Scientist: The target is a barstar (barnase inhibitor) domain-containing protein from Alphaproteobacteria: MRTIHIDCTGVTSPGAFWQRYLDAIAPAQTESFGRNLDAFWDAVEAGGPGWPGEARLVFTHSDALRPLQCEDGTSFLDALRRIADEATATRIELT

The starting design is an 84-residue minibinder: MRILKREYSGKPVRVSVYRNGGGVFVSVKTEEGSVARYRVDPETTRESLEPVPPLMPVAQAEPLELSDEEEAEIYRLGKEFLNQ

In silico complex, binder last:
């Protein structure tokens, strides 16, 4: 099992975050990935499009994500942290 | 997304309902890691509902088998979520 590091430095939008994620995991059926937190849950917990392979995910400098908001105005970082805490199929760390 | 706890076939499961790539999905996951994943589209009927294989490896010795009643609940959850 490999560790995939995703550096969040300089990310200013959720779209930029998802592109960084996709770039880091390399393309395996990523063209249908929904580029949102629900799709990320599908990928990491249920093996849907965007699945990172048998890998541990480490999001570094994740405090850069603090200003980002979901479409409903809630904190993107808080929602990502909850997914990291709840997922059982993929080990996810935010540093 | 929506997460629920159920008992399917005598096993505690986590049922998740969410969107990905324009589709609605319902996944059912046991504590042991077995997963069943279903796509629910506007054209999906109860009769056409069937599991979608995940990209991740799953335990081959113990596939998750669901009853008609359990799959009917999965269908209903997906359709309700689709209409939100």
């Amino acid at each position: 099992m490999r560790t995939i590091h995703i550096d969040c430095t300089g990310v200013t939008s959720p779209g930029a975050f998802w592109q960084r994620y996709l770039d880091a995991i390399a393309p395996a059926q990523t063209e249908s990935f929904g580029r949102n937190l629900d799709a990320f849950w599908d990928a990491v917990e249920a093996g849907g499009p965007g699945w990172p392979g048998e890998a541990r995910l480490v999001f570094t400098h994740s405090d850069a994500l603090r200003p980002l908001q979901c479409e409903d105005g809630t904190s993107f970082l808080d929602a990502l942290r909850r997914i990291a805490d709840e997922a059982t199929a993929t080990r996810i760390e935010l540093t | 997304m929506r997460i629920l706890k159920r008992e399917y076939s005598g096993k505690p499961v986590r049922v998740s309902v969410y969107r990905n790539g324009g589709g609605v999905f319902v996944s059912v996951k046991t504590e042991e890691g077995s997963v069943a994943r279903y796509r629910v589209d506007p054209e999906t009927t109860r009769e056409s509902l069937e599991p979608v294989p995940p990209l991740m490896p799953v335990a081959q010795a113990e596939p998750l088998e669901l009853s008609d009643e359990e799959e009917a609940e999965i269908y209903r959850l997906g359709k309700e979520f689709l209409n939100q």

What does the site look like?

Colleague: The target's helices present W41 and A46 among the acidic D38, D42, E45 and E86, beside loops carrying G47, W51 and T88. The binder meets them with its strands and loops. Both the complexes and the binding outcomes are computed predictions, with nothing measured.

Scientist: The first candidate pairs M1R with N20Y. The binder's loop residue M1 rests on target W41, while N20, on strand 2, touches A39 and hydrogen-bonds to D42 and the G34 backbone. Which way does binding move?

Colleague: Predicted binding deteriorates sharply, so the starting design remains the incumbent. No reliable pose emerges. Tyrosine may be too bulky to replace asparagine's hydrogen bonds, but either edit could be responsible.

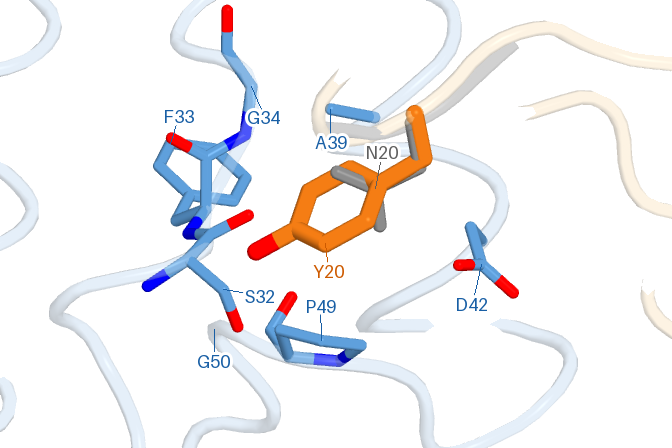
N20Y laid onto the earlier design's pose near target G34, A39 and D42, with the old side chain gray, the new one orange and target residues blue. Here and below, any dashes link polar atoms that lie close in one sampled model; the text goes by what most predictions agree on, which may be fewer bonds.

Scientist: R37L replaces a strand 4 arginine that forms a salt bridge with target D42 and touches A46. Where does it land relative to the incumbent?

Colleague: Below it, in the predictions. Its placement is uncertain, but leucine cannot pair with an acid, which probably explains the loss.

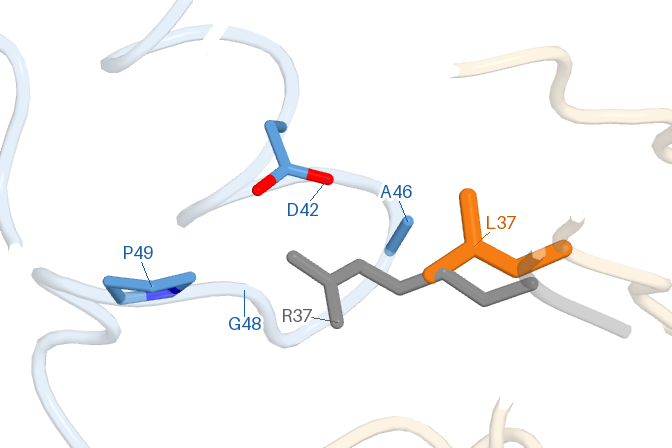
R37L beside target D42 and A46.

Scientist: S27D comes with F81Y. The binder's S27, on strand 3, grazes target A46, and F81, in the helix, has no lasting contact. Do they push affinity up or down?

Colleague: Predicted affinity goes far up, and both edits enter the incumbent. D27 still only grazes A46, while Y81 hydrogen-bonds to target D38. The binder's R19 backbone also bonds to D38, I3 meets E86, and R14 settles against E45. Binder N20 loses G34 and A39, and K29 its packing against E45. Tyrosine's added hydroxyl is a plausible cause, but neither edit is tested alone.

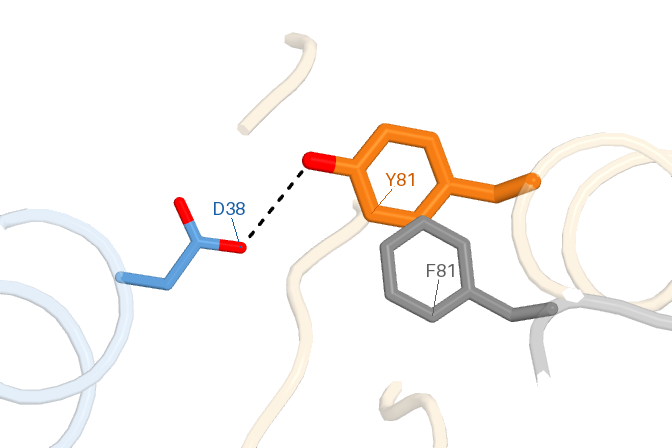
F81Y beside target D38.

Scientist: On binder strand 2, R14 lies against target W41 and E45, pairs with the E45 charge and hydrogen-bonds to the E86 backbone. Is R14P a downgrade?

Colleague: Yes, a large predicted downgrade, with no dependable pose. Proline has neither arginine's reach nor its charge, and it may also distort the strand.

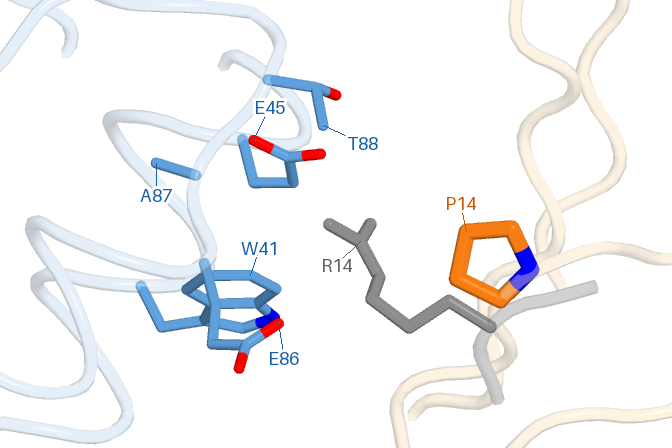
R14P near target W41, E45 and E86.

Scientist: The incumbent's K29, on strand 3, makes a salt bridge to target E45 and a hydrogen bond to T88. Weaker or stronger with K29G?

Colleague: Much weaker, as modelled. Glycine holds no steady contact, and binder D27 now sits close to E45, like charge against like. New links from binder K5 to E86 and T30 to T88 do not compensate. Lysine may both anchor this patch and offset the neighbouring acids.

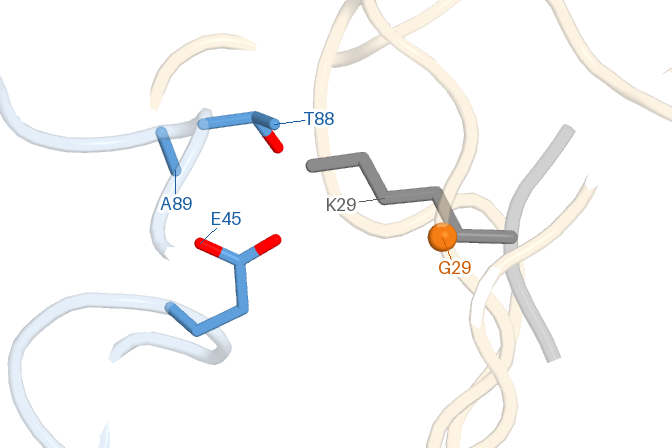
K29G near target E45 and T88.

Scientist: L55N changes a binder loop leucine that rests on target G47. In which direction does binding change, if any?

Colleague: Predicted binding improves, and this becomes the incumbent. Asparagine rests on G47 too, so the contacts don't explain the gain. A smaller, polar side chain may simply suit this loop.

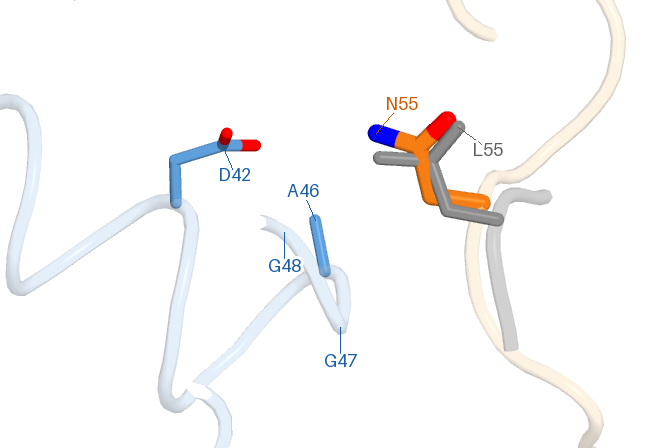
L55N near target A46, G47 and G48.

Scientist: R37W puts tryptophan in place of the binder arginine paired with target D42. Does it land above or below the incumbent?

Colleague: Far below, by prediction. W37 and binder V58 both touch target A46, but the salt bridge is gone and R14 stops packing against E45. Nonpolar contact seems a poor substitute for the charge pair.

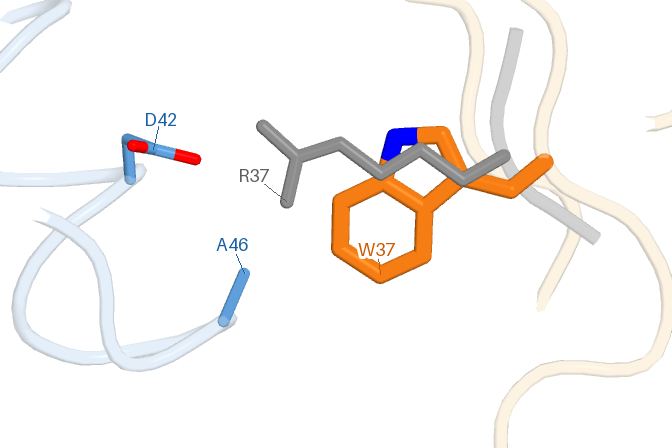
R37W beside target D42 and A46.

Scientist: R37H with N55F changes both that D42 partner and the binder loop residue lying on target G47. Is affinity pushed up or down?

Colleague: Far down, as computed. H37 keeps no steady contact, F55 lies against target D42, and binder K29 trades its T88 bond for more contact with E45. Histidine is mostly neutral, so D42 probably swaps a countercharge for a greasy neighbour, though the edits' effects can't be separated.

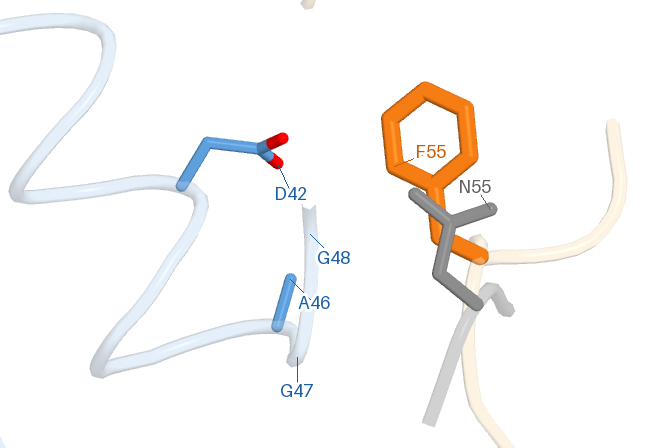
N55F near target D42, A46 and G47.

Scientist: I3V shortens a binder strand 1 residue that touches target W41 and E86. Should it count as a downgrade?

Colleague: Yes, a predicted downgrade. Valine keeps E86 but no longer reaches W41, suggesting that isoleucine's extra carbon makes useful contact with the indole ring.

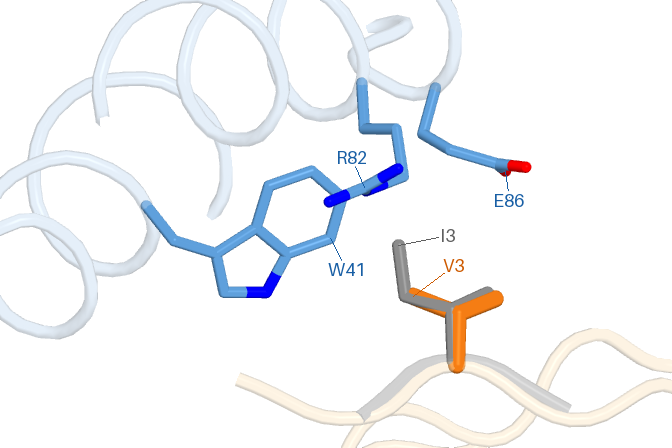
I3V near target W41, R82 and E86.

Scientist: S16R and Y18F both alter binder strand 2. S16 touches and hydrogen-bonds to target W41, while Y18 lies across D38, W41 and D42, hydrogen-bonding to D42. Weaker or stronger?

Colleague: It is expected to be much weaker, and no trustworthy pose appears. Phenylalanine lacks the hydroxyl and arginine may crowd W41, but this pair cannot show which matters.

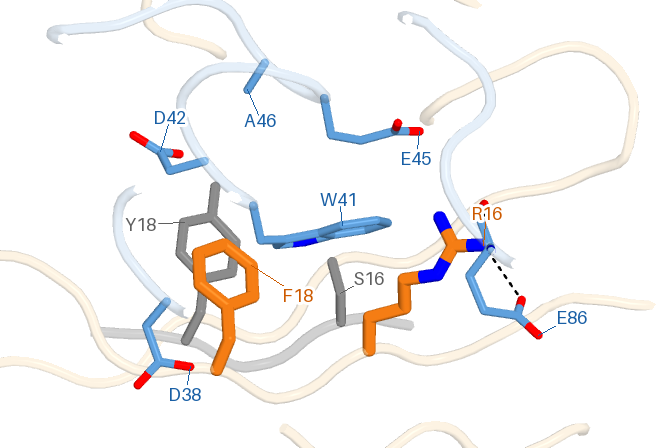
S16R and Y18F near target D38, W41 and D42.

Scientist: Take S16R alone, replacing the serine bonded to target W41. Which way does binding go?

Colleague: Predicted binding deteriorates greatly. Arginine touches W41 and forms a salt bridge with E86, as binder R14 now does too. However, the W41 hydrogen bond disappears, binder I3 loses W41 and E86, and M1 leaves I83. The long side chain probably disrupts its neighbours' packing. This edit is damaging enough alone that Y18F's effect stays unknown.

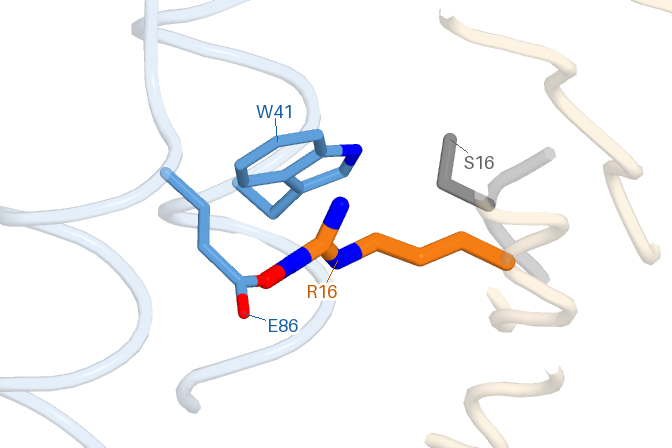
S16R beside target W41 and E86.

Scientist: K29Y with N55H replaces the binder lysine holding target E45 and T88, and the asparagine on G47. Where does this candidate stand against the incumbent?

Colleague: Far below it, in the predictions. Y29 merely leans on E45, and binder R14 loses packing against W41 and E45. H55 hydrogen-bonds to target D42 and touches A46, G47 and G48. Losing lysine's polar links is the likelier cause, given K29G, but H55 may contribute.

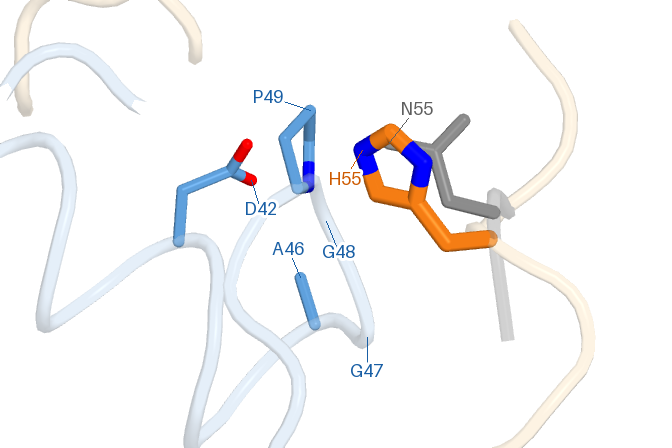
N55H near target D42, A46, G47 and G48.

Scientist: K29R puts arginine at that same position, opposite target E45 and T88. Does affinity go up or down?

Colleague: Predicted affinity goes down. Arginine keeps the E45 salt bridge and bonds to its backbone, but misses T88, while binder R14 loses its E45 packing. Charge alone is apparently not enough, and lysine's shape may let it serve both partners.

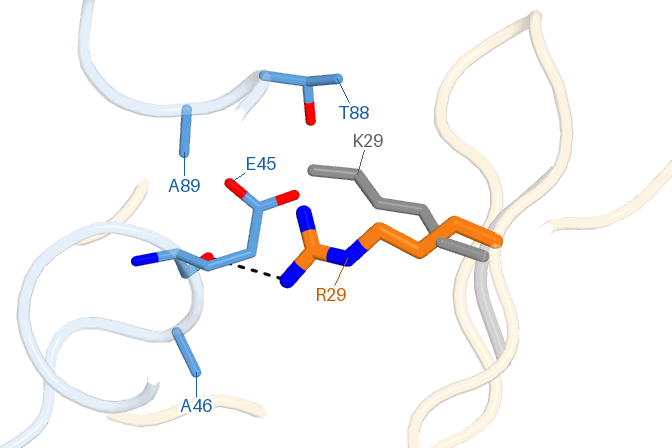
K29R near target E45 and T88.

Scientist: R37A puts a methyl side chain where the binder's arginine pairs with target D42. Is that a downgrade?

Colleague: Yes, a large one, as modelled. Alanine has no stable contact, binder V58 meets A46, and K29 shifts from T88 toward E45. Small and large replacements both fare worse, pointing to the lost charge pair.

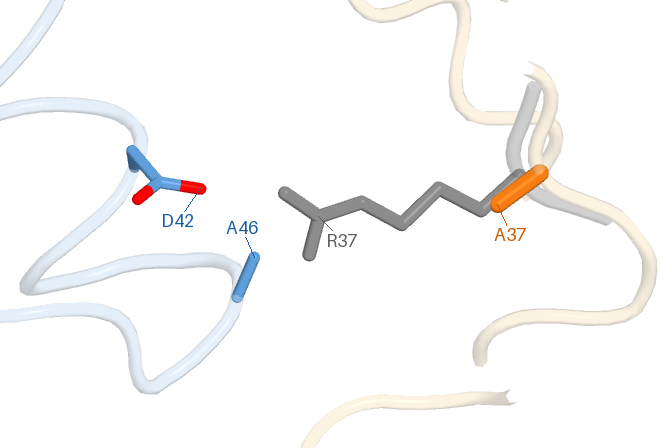
R37A near target D42 and A46.

Scientist: R2K changes a binder strand 1 residue with no persistent target contact. Weaker or stronger?

Colleague: Neither: predicted binding is about the same, and the incumbent stays. Lysine makes no lasting contact either and preserves the charge, so the target probably sees little difference.

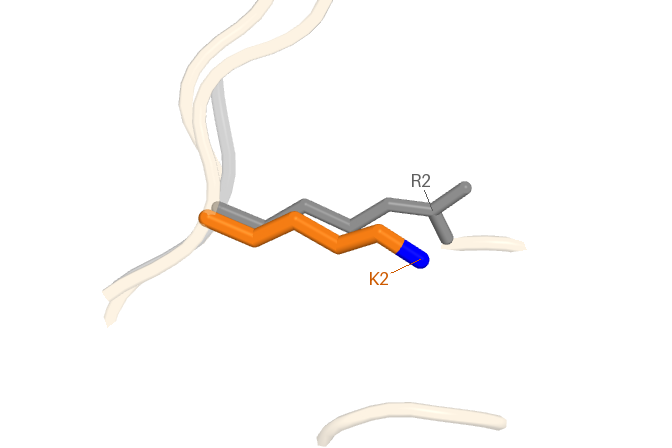
R2K, with no target residue close enough to draw.

Scientist: R19K is on binder strand 2, where arginine rests against target D38 and makes a backbone hydrogen bond to it. What happens to binding?

Colleague: It is predicted to improve, making this the incumbent. Lysine keeps the backbone bond and loses the packing. No new contact accounts for the gain.

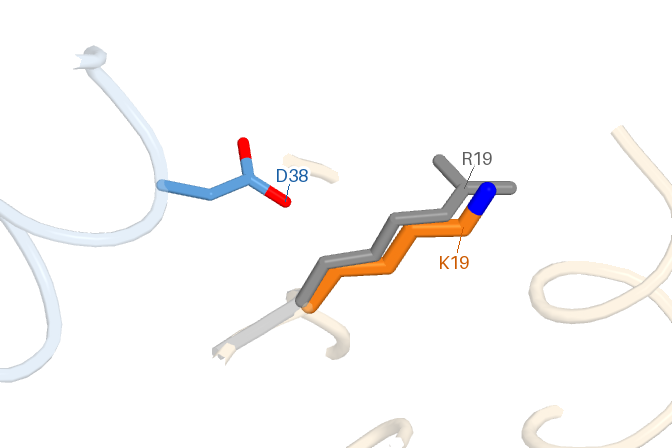
R19K beside target D38.

Scientist: I3L rearranges the binder side chain touching target W41 and E86, at a residue that also has a backbone hydrogen bond to R82. Where does it land?

Colleague: On par in the predictions, so the incumbent keeps isoleucine. Leucine touches W41, E86 and R82, though the backbone bond and binder R14's packing on E45 are lost. Unlike valine, it still reaches W41, which may be why it is tolerated.

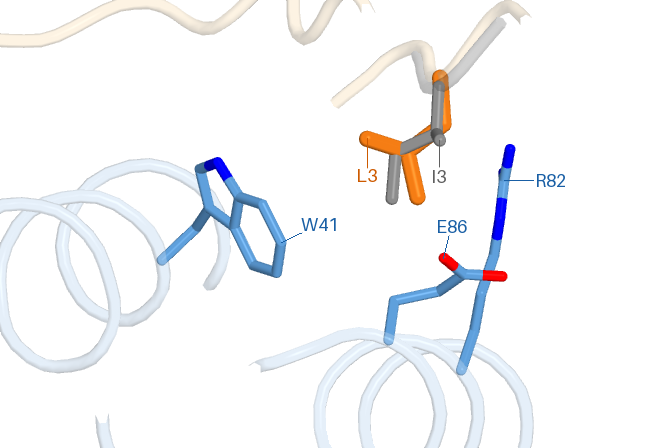
I3L near target W41, R82 and E86.

Scientist: Which design is best overall?

Colleague: The one carrying R19K, S27D, L55N and F81Y. It has a confidently modelled interface and is predicted to bind far better than the start: MRILKREYSGKPVRVSVYKNGGGVFVDVKTEEGSVARYRVDPETTRESLEPVPPNMPVAQAEPLELSDEEEAEIYRLGKEYLNQ

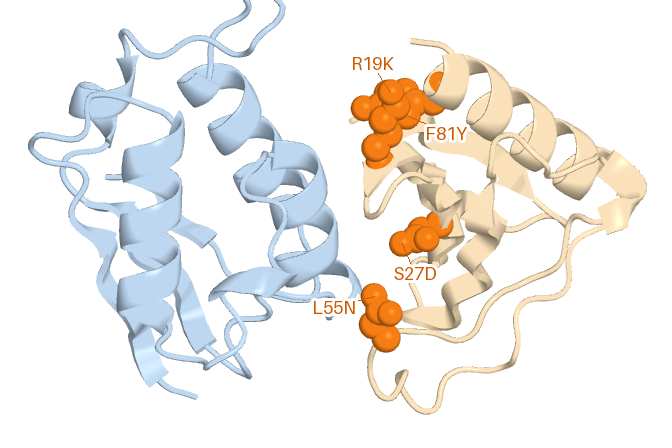
The whole final complex, with the target pale blue, the binder pale orange and side chains that differ from the start as orange spheres.

Scientist: What does this target want from a binder?

Colleague: The predictions favor well-placed positive charges facing its acids: binder R37 at D42, R14 at E45, and specifically lysine at 29, reaching both E45 and T88. Around target W41 they favor close packing from binder M1, R14 and Y18, with a small hydrogen-bonding serine at 16 and isoleucine or leucine at 3.

Hydrogen bonds extend the site, from binder N20 to D42 and from Y81 and the K19 backbone to D38, although Y81's benefit is never separated from D27's. At the target's loop, asparagine is favored over leucine at binder position 55, while M56 covers A46, G47 and W51.

The predictions argue against uncharged replacements at 29 or 37, proline at 14, arginine at 16 and a shorter side chain at 3. Even a new salt bridge can be a poor trade when it costs the fit around W41.